Mutating a minibinder against Golgi phosphoprotein 3 GPP34

The target is Golgi phosphoprotein 3 GPP34 from Actinomycetes.

Target sequence: MTVGDVPPNAATRTQHAIRLLVLLRVCGDPVGGSDPAGMAQVIRSERRLQALDFWLRNPDYLADELVTAVEAGALDAGYLAVAEGLLTDPEPAWHHYPMPKWFYGAYEEVDDAFAILQAYGLGLVRRRGVPPKPLRNQFFLTEFGAEKADELAATDVLSWYSQQAQLVHKVAGTDSGTKLKERQYLQDEYADAVWGTTIGSIGEQVTQRLALLSQTAPAAGATPETTGGIADETLE

Starting binder sequence: MSPDEEFSEYLIAEAYLFSDYSLKEVLDFFKDNDISDFDSDDDFLRAFIDKFDLSDLVDVDDLREELDYIRNR

The two are predicted to dock like this:
């Protein structure tokens, strides 16, 4: 390590807050009648929030999930091109910060970021539970926060986060935070990461996976044999 | 997009979300104040923080470090 080499820059508290605001706007569920007044959306589990945030910040892992969803028939094959784009397209530098592995998974501390959102009327954290049972944090986006997020989206500011969060939402579906964590642990690089170190890249593995799938693509170079047949149906 | 444009997108969001200014007022700041027109990056960053009253959330050193990271990546 030469003089002047420093560790990768960490995201600032405001960067985390902005990212979480976009994540809530795109991935949050609509609030219900028992929720506080003035709220627009909610994520009712810290584990779910953290799991969504992991995929938002790790495009190689998100790409792998897209491929899995296509293989399972949950997403159409067009998402293979999207997955390839996640691996090959440059991402904005301020979006990509290494994510450390801790005792119970890769995550970033959300407490300080949400304190900022709450101080500015953009978000709210509510603890729910009946003692002695463990309390759970619920993470709300306020109606005011939703309005501001929508105005930023209308001007394409932070469009990369919005686009990625949309993909994360598709991959996550309605799975619980616990289930999402289990899915993330299926990746050997995630599961085997040493605590206190950053999560390793799987970009090469996903590139190989995509290459294998393109070798089996049925329509490569083929001409349709029948005009109204199976080839037309596969294009729909 | 250039590194400086990428950094400016982040600053726009920060100012709009964490101040009482409208998005138009924030965008106008960036139309009127190009970072290249300042004597130093720090002078631009101070003007930004002062304009939007952000000193409780960020400081010049953190923002300069981020800008340097983006430019050198």
């Amino acid at each position: 390590m030469t003089v002047g080499d420093v560790p990768p820059n960490a995201a600032t508290r405001t960067q985390h807050a902005i990212r979480l605001l976009v994540l809530l706007r795109v991935c949050g569920d609509p609030v219900g009648g028992s929720d506080p007044a003035g709220m627009a959306q909610v994520i009712r589990s810290e584990r779910r929030l953290q799991a969504l945030d992991f995929w938002l910040r790790n495009p190689d892992y998100l790409a792998d999930e897209l491929v899995t969803a296509v293989e399972a028939g949950a997403l159409d094959a067009g998402y293979l091109a999207v997955a390839e784009g996640l691996l090959t397209d440059p991402e904005p530098a301020w979006h990509h910060y290494p994510m450390p592995k801790w005792f119970y998974g890769a995550y970033e501390e959300v407490d300080d970021a949400f304190a900022i959102l709450q101080a500015y009327g953009l978000g709210l954290v509510r603890r729910r539970g009946v003692p002695p049972k463990p309390l759970r944090n619920q993470f709300f986006l306020t109606e005011f926060g939703a309005e501001k997020a929508d105005e930023l989206a209308a001007t394409d500011v932070l469009s990369w986060y919005s686009q990625q969060a949309q993909l994360v939402h598709k991959v996550a579906g309605t799975d619980s935070g616990t289930k999402l964590k289990e899915r993330q642990y299926l990746q050997d690089e995630y599961a085997d990461a040493v605590w206190g170190t950053t999560i390793g890249s799987i970009g090469e593995q996903v590139t190989q996976r995509l290459a294998l799938l393109s070798q089996t693509a049925p329509a490569a170079g083929a001409t349709p044999e029948t005009t109204g047949g199976i080839a037309d149906e596969t294009l729909e | 997009m250039s590194p400086d444009e990428e950094f400016s997108e982040y600053l726009i969001a920060e100012a709009y979300l964490f101040s009482d200014y409208s998005l138009k007022e924030v965008l106008d700041f960036f139309k009127d104040n190009d970072i290249s027109d300042f004597d130093s990056d720090d002078d631009f960053l101070r003007a930004f923080i002062d304009k939007f009253d952000l000193s409780d959330l960020v400081d010049v050193d953190d923002l300069r470090e981020e800008l340097d990271y983006i430019r050198n990546r």

All structures and binding effects described here come from computation rather than measurement.

The first step is L17→F in helix 1 of the binder, where the leucine rests against target residues I18, L21, L122, K148 and L152. The mutant is likely on par with its parent, the starting design. Phenylalanine keeps these partners and adds target A149, while binder Y69 and I70 lose contacts elsewhere. This largely hydrophobic site seems to accept a ring without rewarding it, and L17 stays.

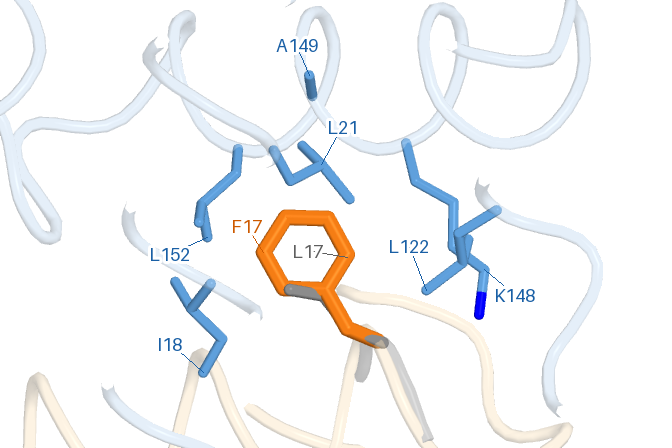
L17→F, with the old side chain in gray, the new one in orange, and target residues including I18, L21 and L152 in blue. Throughout, dashed lines are the polar contacts of just the one model drawn; the text goes by what most predictions agree on, which may be fewer bonds.

The next mutation is Y16→A. The tyrosine lies against target K148, E151 and L152 and hydrogen-bonds to E151, while its backbone bonds to K148. The change may render the binder less potent than the parent at binding the target. Alanine keeps only the backbone bond, and binder E9 loses its hold on target V157 and L158. The lost contacts probably matter in this parent, which is retained.

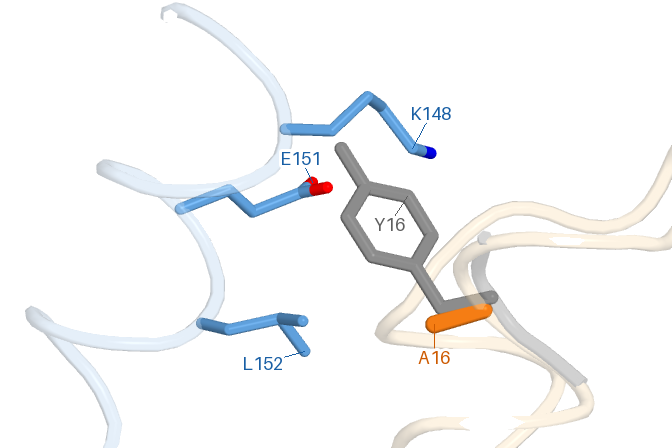
Y16→A beside target K148, E151 and L152.

In helix 2, L23→N replaces a leucine that leans on target E151. Relative to the parent, the mutant probably binds far worse, and it is discarded. Asparagine hardly reaches E151. A short polar side chain may be a poor substitute for nonpolar packing here, although that contact alone scarcely explains so large an effect.

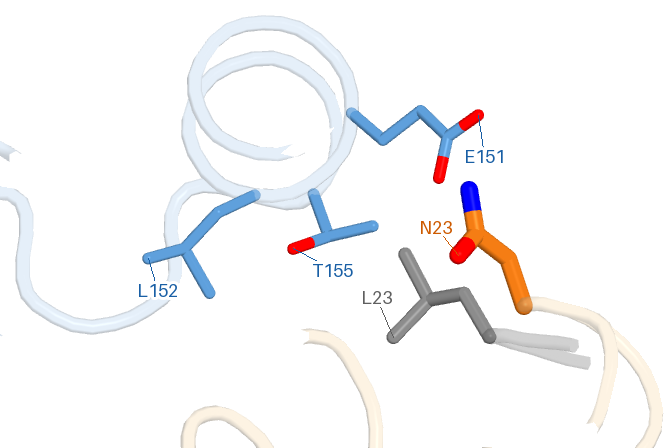
L23→N near target E151, L152 and T155.

The following step combines Y10→F, Y16→A and L23→I. Binder Y10 hydrogen-bonds to target T14 and sits against Q15, I18 and W94; Y16 covers target K148, E151 and L152; and L23 meets target E151. The combination is predicted to strengthen binding, and it becomes the parent. F10 keeps the ring's packing without the hydroxyl bond, A16 keeps only its backbone bond, and I23 settles against target T155. Since Y16→A was unfavorable alone, the other mutations presumably offset it or change its setting, but neither can be credited separately.

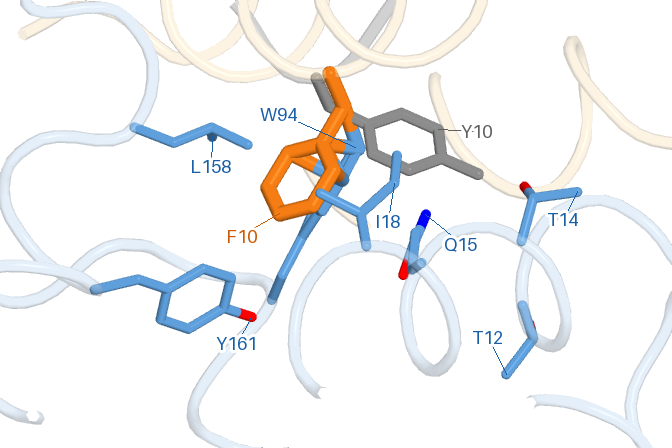
Y10→F among target T14, Q15, I18 and W94.

In helix 4, D62→E lengthens an aspartate that touches target A10. The result is likely a poorer binder than the parent and is set aside. Glutamate meets target T12 instead, binder V58 loses target A10, and binder E65 loses its hydrogen bond to target N9. With the charge unchanged, the extra length is the probable cause, unsettling the neighboring contacts.

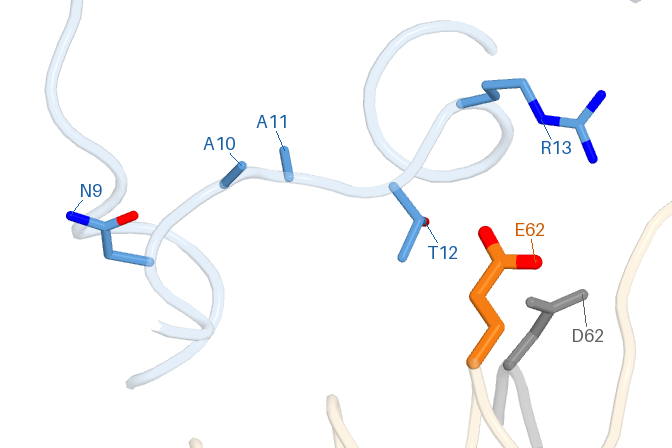
D62→E near target N9, A10 and T12.

Back in helix 1, E14→M replaces a glutamate that only grazes target T14 and I18 in the current parent. This mutation may make the binder more potent, and it is carried forward. Methionine packs against target T14, which binder L57 no longer touches. Binder L17 regains target L152, and binder F18 reaches target L117. A flexible nonpolar side chain plausibly suits the edge of this hydrophobic patch better than a charge with no bonding partner.

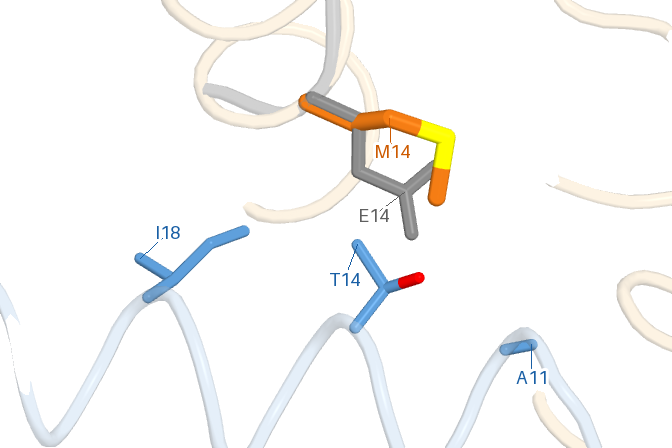
E14→M beside target A11, T14 and I18.

The mutation E65→M removes a helix 4 glutamate that hydrogen-bonds to target N9. Relative to the new parent, it probably binds about the same. Methionine only brushes N9, and binder F10 and L17 lose target W94 and L152, respectively. The hydrogen bond appears to contribute little, perhaps because water can replace it. The parent is unchanged.

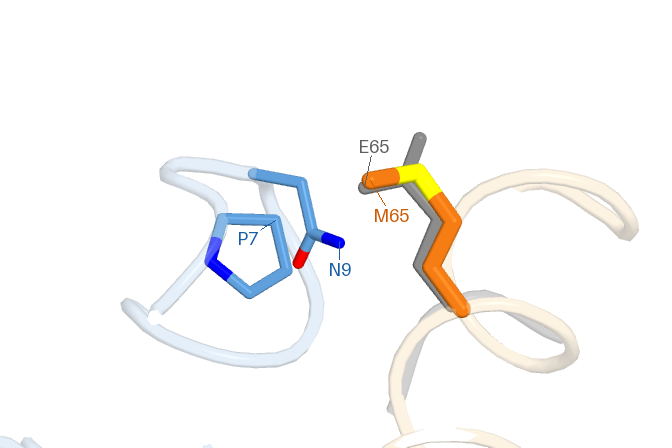
E65→M near target P7 and N9.

Next come E9→Q, A16→Y and E66→T together. Binder E9 touches target V157 and bonds to the backbone of L158, A16 makes a backbone bond to target K148, and E66 skims target A11, T12 and Q15. The expectation is that this set leaves binding essentially unchanged, and it is not adopted. Q9 keeps V157 but loses the hydrogen bond, Y16 again covers K148, E151 and L152, and T66 makes only glancing contacts. Gains and losses may cancel, or these side chains may matter little in this parent.

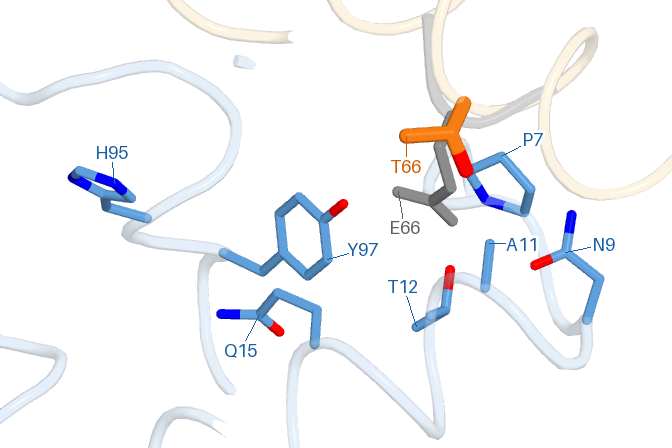
E66→T near target P7, N9, A11 and Y97.

The mutation L63→M alters a helix 4 leucine that scarcely meets target A11. The mutant is likely level with the parent, which remains in place. Methionine comes no more firmly into contact, and other contacts are both gained and lost. An exchange of similar nonpolar residues at the margin of the interface probably offers the target nothing new.

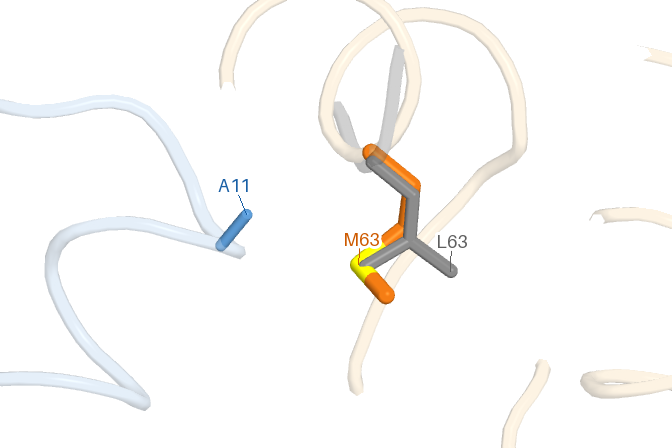
L63→M near target A11.

With A16→G, the binder loses the methyl group of a residue that engages target K148 through its backbone. The mutant may be just as potent as the parent. Glycine preserves that hydrogen bond, suggesting that the backbone is enough at this position in this setting. A16 is kept.

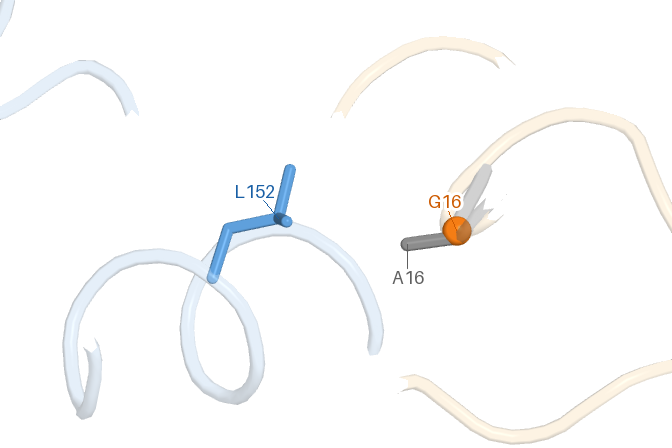
A16→G near target L152.

The step E65→Y puts an aromatic ring in place of the glutamate bonded to target N9. Relative to the parent, it probably binds about equally well, and E65 stays. Tyrosine makes only slight contact with N9, so its larger surface apparently finds nothing to cover.

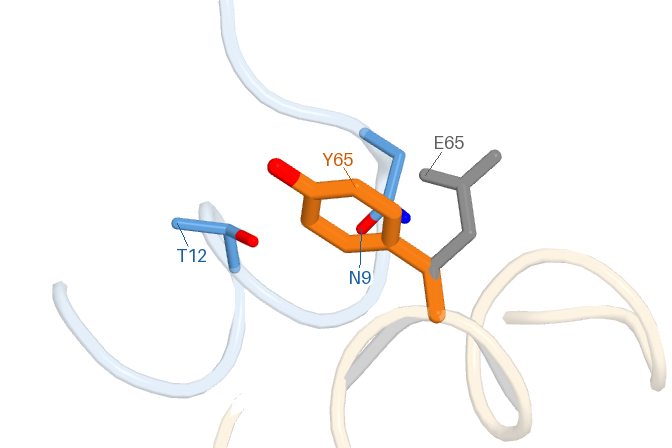
E65→Y near target N9 and T12.

Another step joins E6→F, A16→D and I70→M. Binder E6 lies along target P92, A93 and W94 and hydrogen-bonds to the backbone of the latter two. A16 bonds to target K148, and I70 rests on target W94. The combination is predicted to weaken binding greatly and is rejected. No reliable bound arrangement emerges, so new contacts cannot be described. Phenylalanine cannot make the glutamate's side-chain hydrogen bonds, and aspartate could bring a negative charge near target E151, but no single mutation can be blamed.

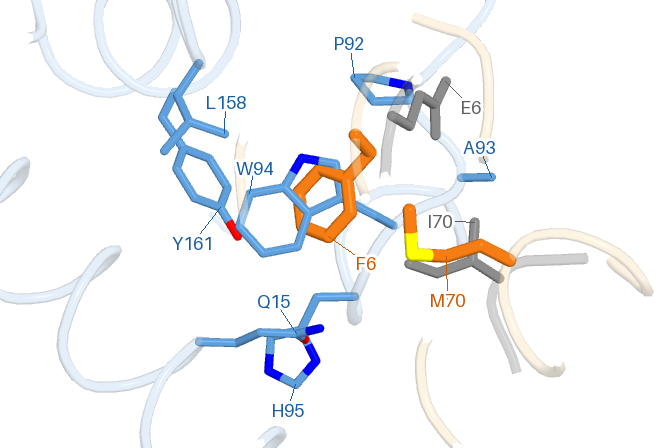
E6→F and I70→M, with the variant laid onto the parent's pose, near target P92, A93 and W94.

The mutation E65→D shortens the side chain that bonds to target N9 while preserving its charge. It gives a binder likely comparable to the parent and is not kept. Aspartate barely reaches N9. With methionine, tyrosine and aspartate all tolerated, this hydrogen bond looks dispensable.

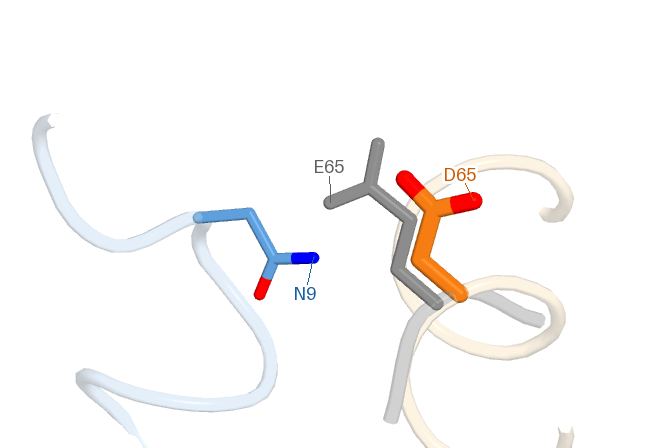
E65→D beside target N9.

In helix 1, E9→M, F10→Y and I12→F are made together. Binder E9 and I12 both touch target V157, with E9 also bonding to the backbone of L158, and F10 contacts target A11, T14, Q15, I18 and W94. These mutations may leave the binder less potent, so the parent stands. M9 loses the hydrogen bond, Y10 bonds to the backbone of A11 but gives up packing on A11 and T14, and F12 spreads onto target L152 and T155. The added bulk may fit poorly, although the individual effects cannot be separated.

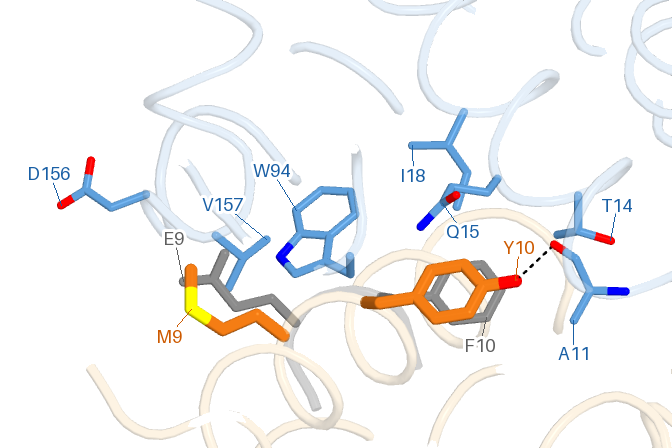
F10→Y and E9→M near target A11, Q15, I18, W94 and V157.

The mutation F10→Q replaces the ring lying against target A11, T14, Q15, I18 and W94 with a polar amide. Relative to the parent, it probably binds much the same, and F10 is retained. Glutamine holds only Q15 and W94, and binder I23 loses target T155. The contacts do not explain this tolerance, but an aromatic ring seems not to be essential here.

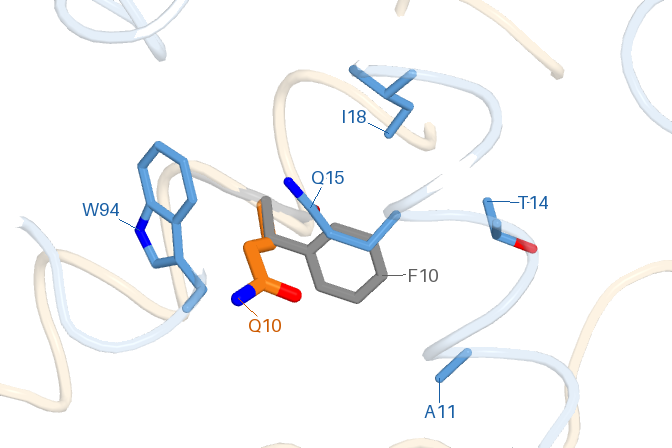
F10→Q among target A11, T14, Q15, I18 and W94.

The best design overall carries Y10→F, E14→M, Y16→A and L23→I. It is predicted to bind far better than the starting design, and its interface is modelled with confidence.

Final binder sequence: MSPDEEFSEFLIAMAALFSDYSIKEVLDFFKDNDISDFDSDDDFLRAFIDKFDLSDLVDVDDLREELDYIRNR

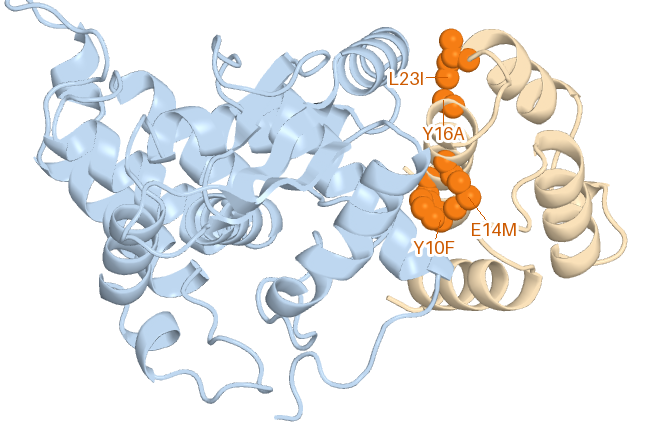
The final complex, with the target in pale blue, the binder in pale orange, and side chains that differ from the start as orange spheres.

For this target, the predictions favor a helix that lays nonpolar side chains across target T14, I18, L21, I116, L117, Y120, L122 and L152. Binder A13, L17 and F18 carry much of that packing, though of these only position 17 is varied, accepting leucine or phenylalanine. Methionine is preferred to glutamate at binder position 14, and a branched hydrophobic residue suits position 23, where isoleucine meets target T155. Binder E6 and E9 hydrogen-bond to the backbone of target loops, at A93 and W94 and at L158. Keeping both is prudent, although neither is tested alone.

Other binder positions are more permissive in the predictions. Position 10 accepts phenylalanine or glutamine against target Q15 and W94, position 63 takes leucine or methionine, and position 65 tolerates varied chemistry. Position 16 can be small once F10 and I23 are present, with its backbone bonded to target K148. The changes to avoid are asparagine at 23, glutamate at 62, alanine at 16 in the otherwise unaltered starting design, and the combinations of F6, D16 and M70 or of M9, Y10 and F12.